# Fitting a Helical Minibinder to a GTA-gp10 Family Protein

A binding site that mixes oily and charged groups poses a problem of balance. Covering hydrocarbon releases ordered water, but covering a charge strips away water that is costly to lose. The target here, a GTA-gp10 family protein from Rhizobiaceae, presents such a site: a largely helical surface where leucine, valine and phenylalanine lie among glycine, serine, glutamate and lysine.

Target sequence: MSNSVRGIVTREINGERYEFRLAANEWCELEAEFGQTTGEILQQFSAEGEAGKFNMSRVRSLFRAALLRGQPSVTSQEAGDLISEIGIPAAGALIVDVVKASMPQQEDGGAGKPKAAGTKAPRR

Starting binder, 71 residues in three helices: SSEIFEEAKELYREIRRKIRRRERRGENPIRYLILRFLAGFVIMQLAQFEGSGNEEEIRRFIEWLREMLNQ

The predicted pose of the binder on its target:
Amino acid sequence: MSNSVRGIVTREINGERYEFRLAANEWCELEAEFGQTTGEILQQFSAEGEAGKFNMSRVRSLFRAALLRGQPSVTSQEAGDLISEIGIPAAGALIVDVVKASMPQQEDGGAGKPKAAGTKAPRR
Amino acid sequence: SSEIFEEAKELYREIRRKIRRRERRGENPIRYLILRFLAGFVIMQLAQFEGSGNEEEIRRFIEWLREMLNQ
Repeated sequence: MSNSVRGIVTREINGERYEFRLAANEWCELEAEFGQTTGEILQQFSAEGEAGKFNMSRVRSLFRAALLRGQPSVTSQEAGDLISEIGIPAAGALIVDVVKASMPQQEDGGAGKPKAAGTKAPRR
Repeated sequence: SSEIFEEAKELYREIRRKIRRRERRGENPIRYLILRFLAGFVIMQLAQFEGSGNEEEIRRFIEWLREMLNQ
């Protein structure tokens, strides 16, 4: 299970290693592309998903944005080719993992701030 | 199955209700917007690939969403 403090998810696709992240910079890129705020973008994806609708163009844009930090030159066509390589269900699951990794409250190791004692390797 | 599909939709509606409450209070609901986005993706995957997806993995994800929602 991918679990990153930096919010990066790594996957090997067809023998190549790819890094995925959806942090502030990537959301800014999507805001510029869609002409919407992050909240509006999230709302639209949510509504599409609840309706069971498939919007490949918007999914591809999200997938490409997640690739930009690790692969700064990735194009929309290359992102689409990767989605085709792994399949839409796997692409969706990957986006889910990336978004989960971006949420700050993941670790259940104690749930609180670190104590004064150094951070033992496994925090609760 | 249709049972997991209904569970995902109920979760989506529950998150939507929490968003509405926070918006009425003038609070920033961004965390819940993210959770609803994730729930919507589950619904989309089930609708597009009913009967063919990894149902066990989807159930674990729904459980995770409920845990995050109740924090």

All structures and outcomes below are computed predictions, untested by experiment. Each step applies one or more swaps to the working design, meaning the best binder so far.

## Step 1: L35F

L35F is predicted to weaken binding. Leu35, on the binder's second helix, rests against target Met103. Phenylalanine keeps that partner, and binder Phe41 gains a contact with target Ile95, so the contacts do not explain the decline. Leu35 stays.

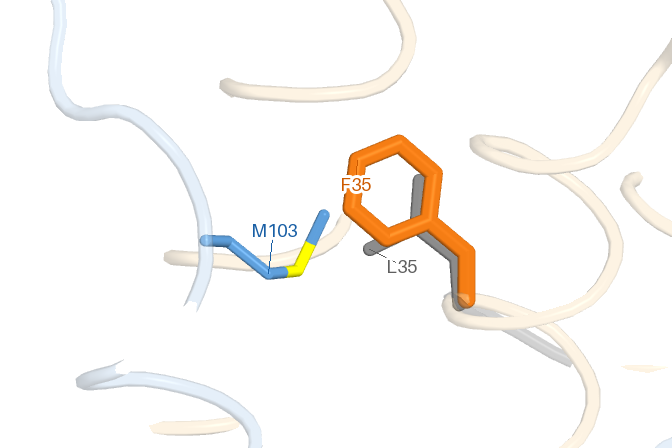
L35F beside target Met103, with the old side chain in gray, the new one in orange and the target in blue. In every panel, a dashed line is a polar contact in that particular model; the description keeps to bonds found in a majority of the models.

## Step 2: L38Y+G40I+A47L

Carrying L38Y+G40I+A47L, the binder is expected to interact far more weakly than the working design. Beforehand, Leu38 lies against target Val96 and Val99, Gly40 grazes target Ser46, Gly49 and Glu50, and Ala47 grazes target Gly52. Afterward, the binder cannot be placed reliably. All three swaps enlarge second-helix side chains, so crowding is plausible, but this step cannot assign blame. The set is discarded.

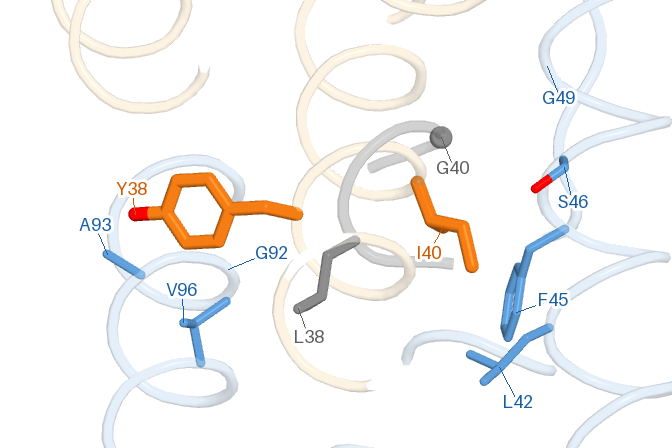
L38Y and G40I, with target residues including Ser46, Gly49 and Val96.

## Step 3: Q45D

In silico, the Q45D variant's affinity improves over the working design. Gln45, on the binder's second helix, forms a hydrogen bond to the backbone of target Pro89. Aspartate is shorter, cannot donate such a bond, and only brushes the proline. The contacts leave the gain unexplained, though they suggest that this hydrogen bond is dispensable. Asp45 is carried forward.

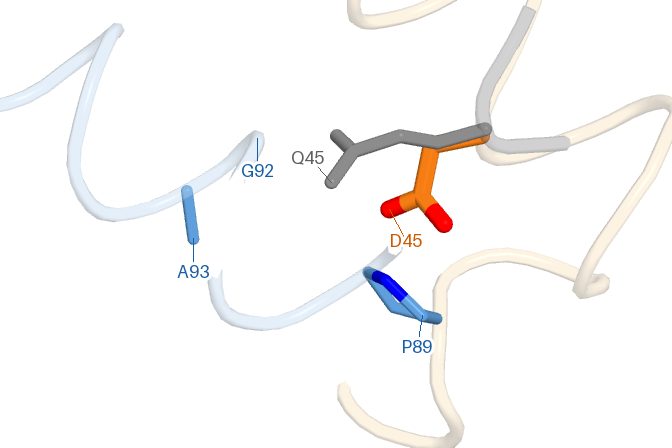
Q45D near target Pro89, Gly92 and Ala93.

## Step 4: W64E

For W64E, the affinity prediction is a steep decline from the working design. Trp64, on the binder's third helix, lies against target Lys100; with glutamate, no dependable bound arrangement emerges. An acid might seem a natural partner for lysine, but much of lysine is hydrocarbon, which a broad aromatic ring probably covers better. Trp64 stays.

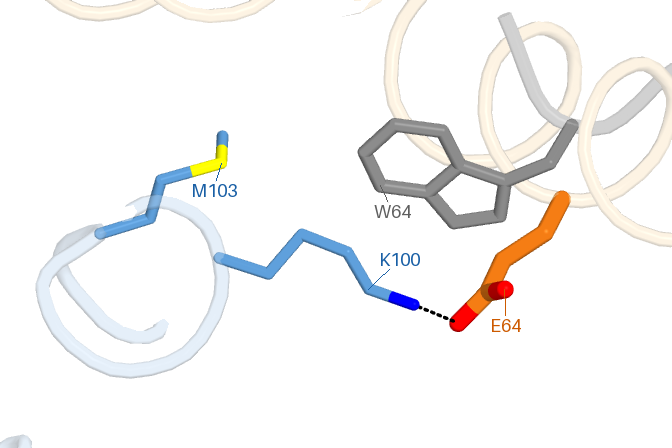
W64E with target Lys100 and Met103.

## Step 5: L38E

The effect of L38E on predicted binding is to reduce it sharply. Binder Leu38 covers target Val96 and Val99, whereas the variant finds no convincing position on the target. Valines offer a carboxylate nothing in exchange for its lost water, which likely accounts for the penalty. The swap is rejected.

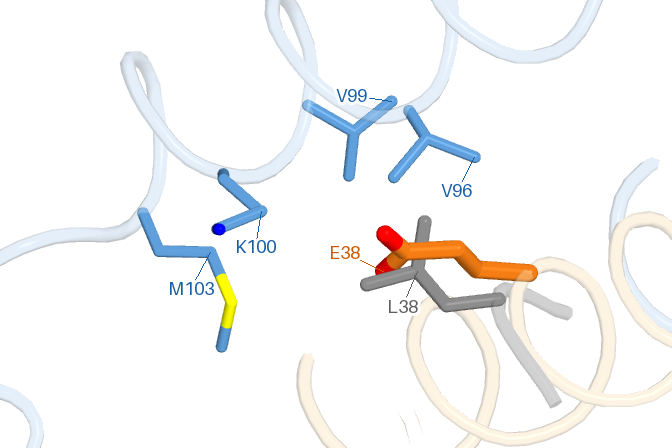
The L38E variant laid onto the earlier design's pose, with target Val96, Val99, Lys100 and Met103.

## Step 6: G40S

G40S improves computed binding. Binder Gly40 scarcely reaches target Ser46, Gly49 and Glu50, while serine settles against Ser46 and Gly49. A small side chain appears to fill a shallow gap, and replacing flexible glycine may also steady the second helix. Ser40 joins the working design.

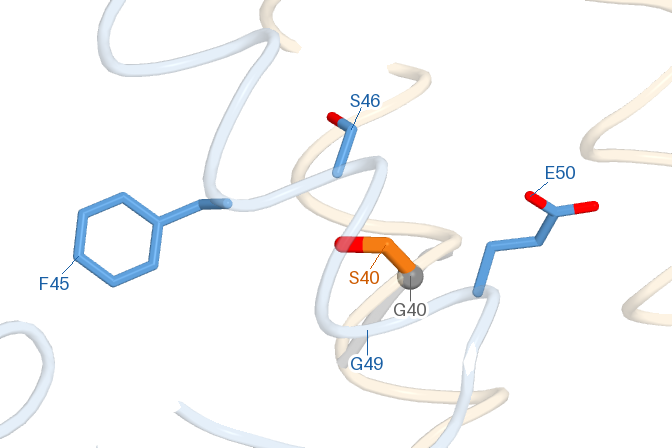
G40S facing target Phe45, Ser46, Gly49 and Glu50.

## Step 7: L38Y

With L38Y, the modelled interaction is far weaker than that of the working design. Leucine's fit against target Val96 and Val99 gives way to a complex too uncertain to interpret. Tyrosine is bulkier and ends in a polar hydroxyl; together with the glutamate result, this suggests a need for a compact, nonpolar side chain. This swap could have sufficed for the loss in step 2. Leu38 stays.

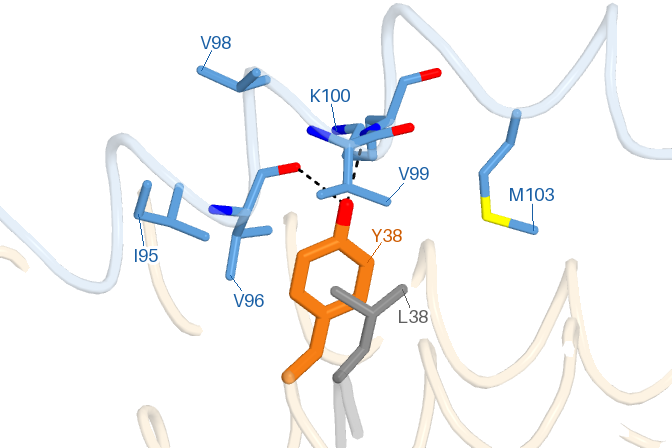
L38Y among target residues including Ile95, Val96, Val99 and Met103.

## Step 8: L33W

The L33W variant's computed affinity falls far below that of the working design. Leu33, early in the binder's second helix, meets target Leu42, but tryptophan lies against target Gly39 instead. The large ring probably cannot reproduce the snug pairing of two leucines, and it is not kept.

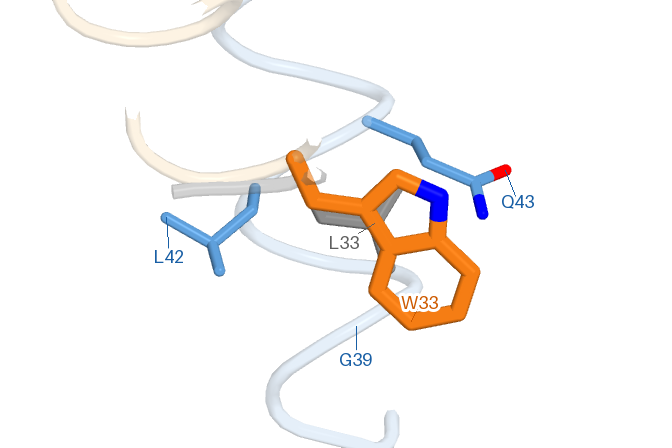
L33W with target Gly39, Leu42 and Gln43.

## Step 9: Q71L

For Q71L, the predicted result is a decline in affinity. Position 71 is the binder's terminal loop residue, and neither glutamine nor leucine holds a lasting contact with the target. The interface offers no explanation, and Gln71 is retained.

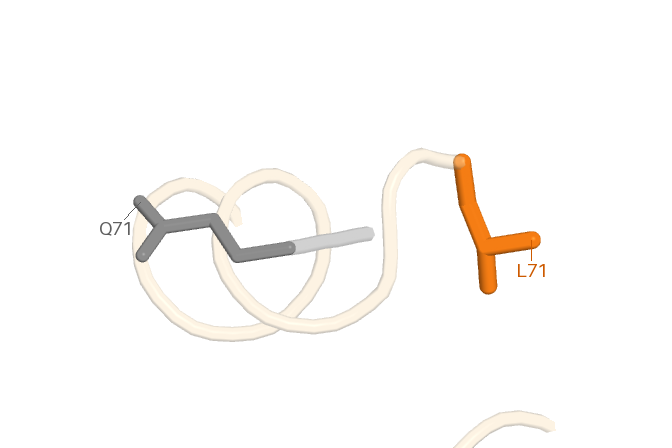
Q71L, with the old binder laid onto the new pose and no target residue close enough to draw.

## Step 10: R36T+F37T+S40Y

What R36T+F37T+S40Y does to modelled binding is reduce it severely. In the working design, Arg36 leans on target Ser46, and Ser40 on target Ser46 and Gly49. Binder Phe37 nestles among target Leu42, Phe45, Leu62 and Ile95, with a hydrogen bond from its backbone to Ser46. The variant has no trustworthy placement. Removing that ring and crowding position 40 are both plausible causes, but neither is isolated. All three swaps are dropped.

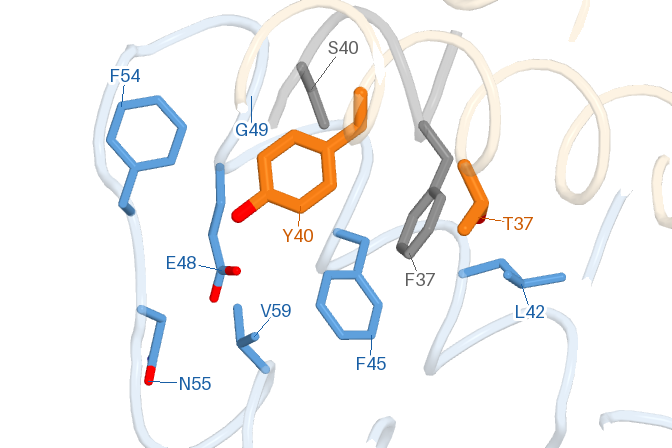
S40Y and F37T, with target residues including Leu42, Phe45, Gly49 and Phe54.

## Step 11: A47I

A47I is predicted to strengthen binding. Binder Ala47 has no consistent partner at this stage, while isoleucine reaches Gly52 in a target loop. Glycine leaves its backbone accessible, so a longer nonpolar side chain can plausibly lie across it. Ile47 is adopted.

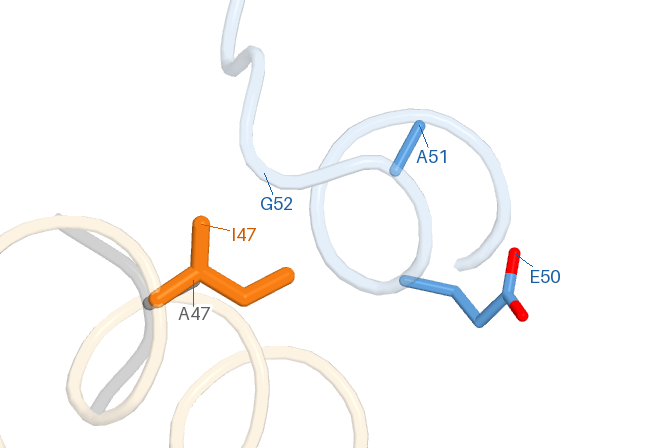
A47I beside target Glu50, Ala51 and Gly52.

## Step 12: I34V

Carrying I34V, the binder forms a predicted interaction that roughly matches the working design's. Both side chains touch target Met103 from the second helix, and binder Trp64 adds a contact with target Lys113. The extra carbon of isoleucine seems to matter little. Without a clear gain, Ile34 stays.

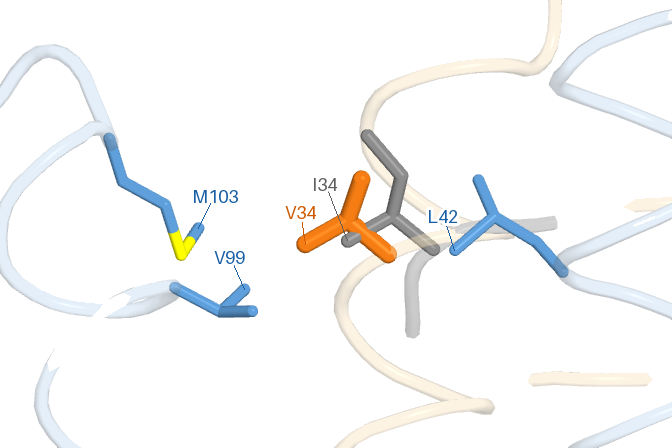
I34V with target Leu42, Val99 and Met103.

## Step 13: R31K+I34F+M44K

In silico, the affinity of R31K+I34F+M44K drops far below the working design's. On the binder's second helix, position 31 trades a glancing contact with target Gln105 for one with Met103. Phe34 keeps target Met103 and adds Trp27, Thr38, Leu42 and Val99. Lys44 retains target Gly52 and Phe54 but loses methionine's packing and backbone hydrogen bond with Gly49.

Elsewhere, binder Ser40 leaves target Ser46 and Gly49, binder Tyr12 moves its hydrogen bond from target Ser46 to Glu50, and binder Leu33 gains target Gln43. A charge beside Phe54 may be costly, or the new ring may lever the helix away; the causes cannot be separated. None of the swaps is kept.

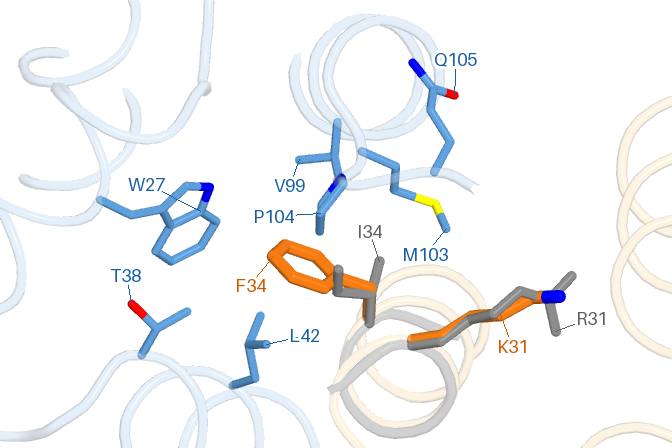
I34F and R31K, with target residues including Trp27, Leu42, Met103 and Gln105.

## Step 14: L38E

For L38E, now tried with Ser40 and Ile47 present, the affinity forecast is again a large decline. Leucine's contacts with target Val96 and Val99 give way to an unresolved binding mode. The gains elsewhere apparently cannot offset a charge here, so Leu38 remains.

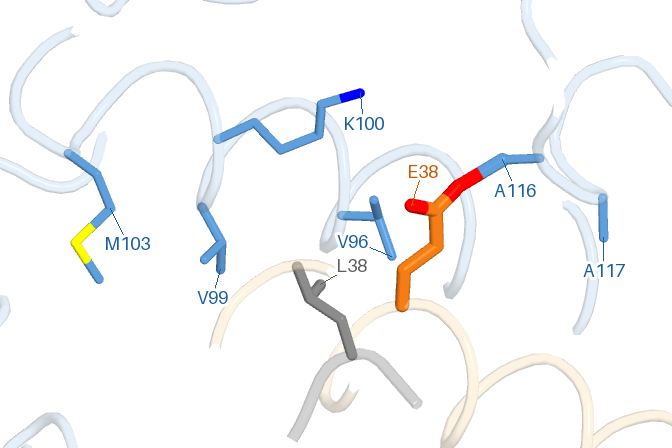
L38E with target residues including Val96, Val99, Lys100 and Met103.

## Step 15: F41V+M44F+G53V

The effect of F41V+M44F+G53V is to improve predicted binding. Binder Phe41 touches target Phe54, Gly92, Ile95 and Val96; valine keeps only Phe54 and Val96. At binder position 44, phenylalanine preserves the packing against target Gly49, Gly52 and Phe54 and adds Ile88, although the backbone hydrogen bond to Gly49 disappears. Binder loop position 53 has no stable partner before or after.

The binder also shifts, and its Phe37 exchanges target Leu62 for Phe54. Shrinking one side chain may make room for a ring one helical turn away, but no swap earns individual credit. All three are carried forward.

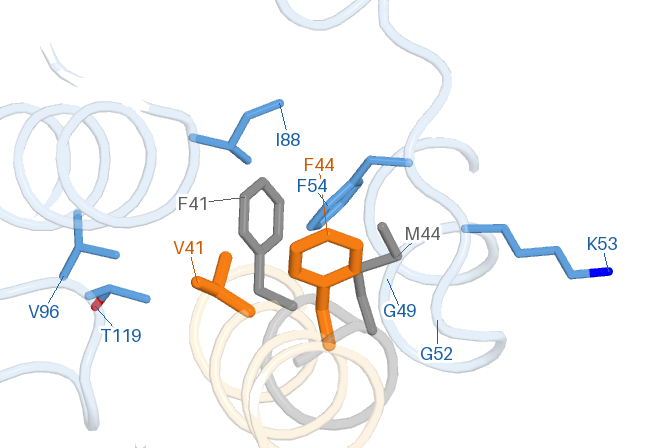
M44F and F41V, with target residues including Gly49, Gly52, Phe54, Ile88 and Val96.

## Step 16: L38E

L38E, applied to this new working design, greatly weakens computed binding. This time the variant can be placed, in a shifted position. Glutamate keeps target Val96 but trades Val99 for Lys100, and binder Phe37 loses target Phe54. Even a neighboring lysine seems unable to repay the cost of setting an acid on this nonpolar patch. Leu38 stays.

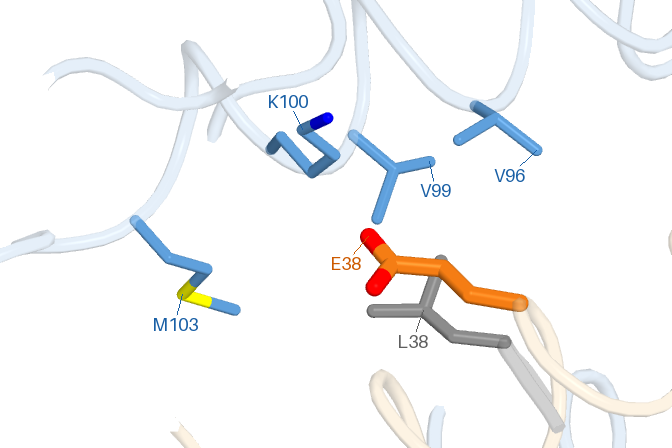
L38E beside target Val96, Val99, Lys100 and Met103.

## Step 17: F61R

With F61R, the expected interaction is about as strong as the working design's. Phe61, on the binder's third helix, lies against target Val96 and Lys100, while arginine merely skims Val96. These aromatic contacts therefore appear replaceable, but the swap brings no advantage and Phe61 is kept.

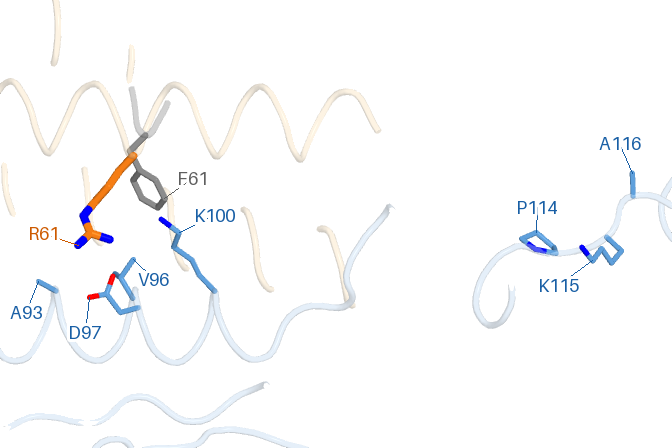
F61R with target residues including Val96, Asp97 and Lys100.

## Step 18: Y12F

The Y12F variant's computed affinity is on par with the working design. Removing the hydroxyl from this first-helix residue removes its hydrogen bond to the backbone of target Ser46, yet the ring still rests on Ser46 and Glu50. The binder shifts, and its Lys9 loses a salt bridge with target Glu50. These polar links may add little because water competes for them. Tyr12 stays.

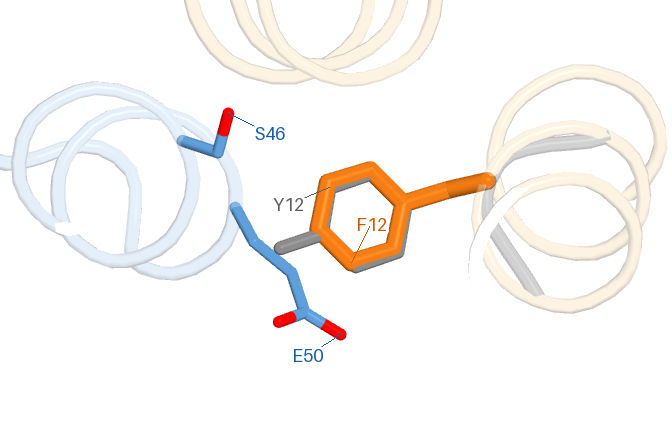
Y12F, with the old binder laid onto the new pose, beside target Ser46 and Glu50.

## Step 19: Y12F+I30M+N70T

For Y12F+I30M+N70T, predicted affinity shows no real departure from the working design. Binder Phe12 again keeps its packing without the hydrogen bond. On the second helix, Ile30 only brushes target Thr38 and Leu42, whereas methionine sits against Thr38. Third-helix position 70 has no regular target contact in either form. As the binder shifts, its Arg16 replaces Lys9 in the salt bridge to target Glu50. The working design is unchanged.

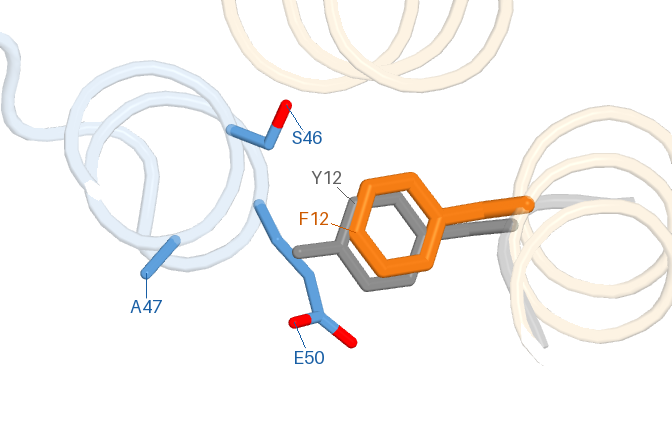
Y12F with target Ser46, Ala47 and Glu50.

## What the target asks of a binder

The best design combines G40S+F41V+M44F+Q45D+A47I+G53V. It is predicted to bind far better than the starting binder, and its interface is modelled with confidence.

Final sequence: SSEIFEEAKELYREIRRKIRRRERRGENPIRYLILRFLASVVIFDLIQFEGSVNEEEIRRFIEWLREMLNQ

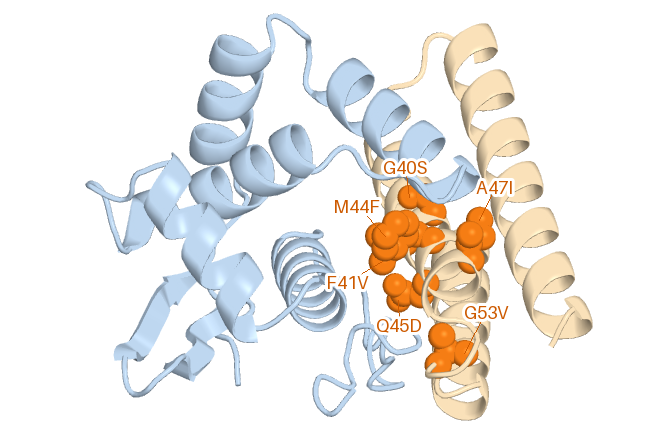
The whole final complex, with the target in pale blue, the binder in pale orange and side chains that differ from the start as orange spheres.

The predictions favor a largely nonpolar second helix whose side chains are closely matched in size to the surface. Binder Leu38 on target Val96 and Val99 is the clearest preference, with Leu33 on target Leu42 another. Binder Phe37 sits among target Leu42, Phe45, Phe54 and Ile95 and is a likely anchor, though it is never changed alone. Aliphatic residues at binder positions 34 and 35 suit target Met103, and the third helix contributes the broad ring of Trp64 against target Lys100.

Along the target's stretch from Ser46 to Phe54, the models prefer a small serine at binder position 40 and a longer isoleucine at 47. Binder Val41, Phe44 and Val53 are favored as a set, and Asp45 for reasons the contacts do not reveal. The binder's Tyr12 hydroxyl and Phe61 ring appear negotiable.

The predictions argue against glutamate at binder positions 38 and 64, the aromatic replacements tried at 33, 35 and 38, and leucine at 71. Overall, they favor well-fitted packing over added bulk or the preservation of every hydrogen bond.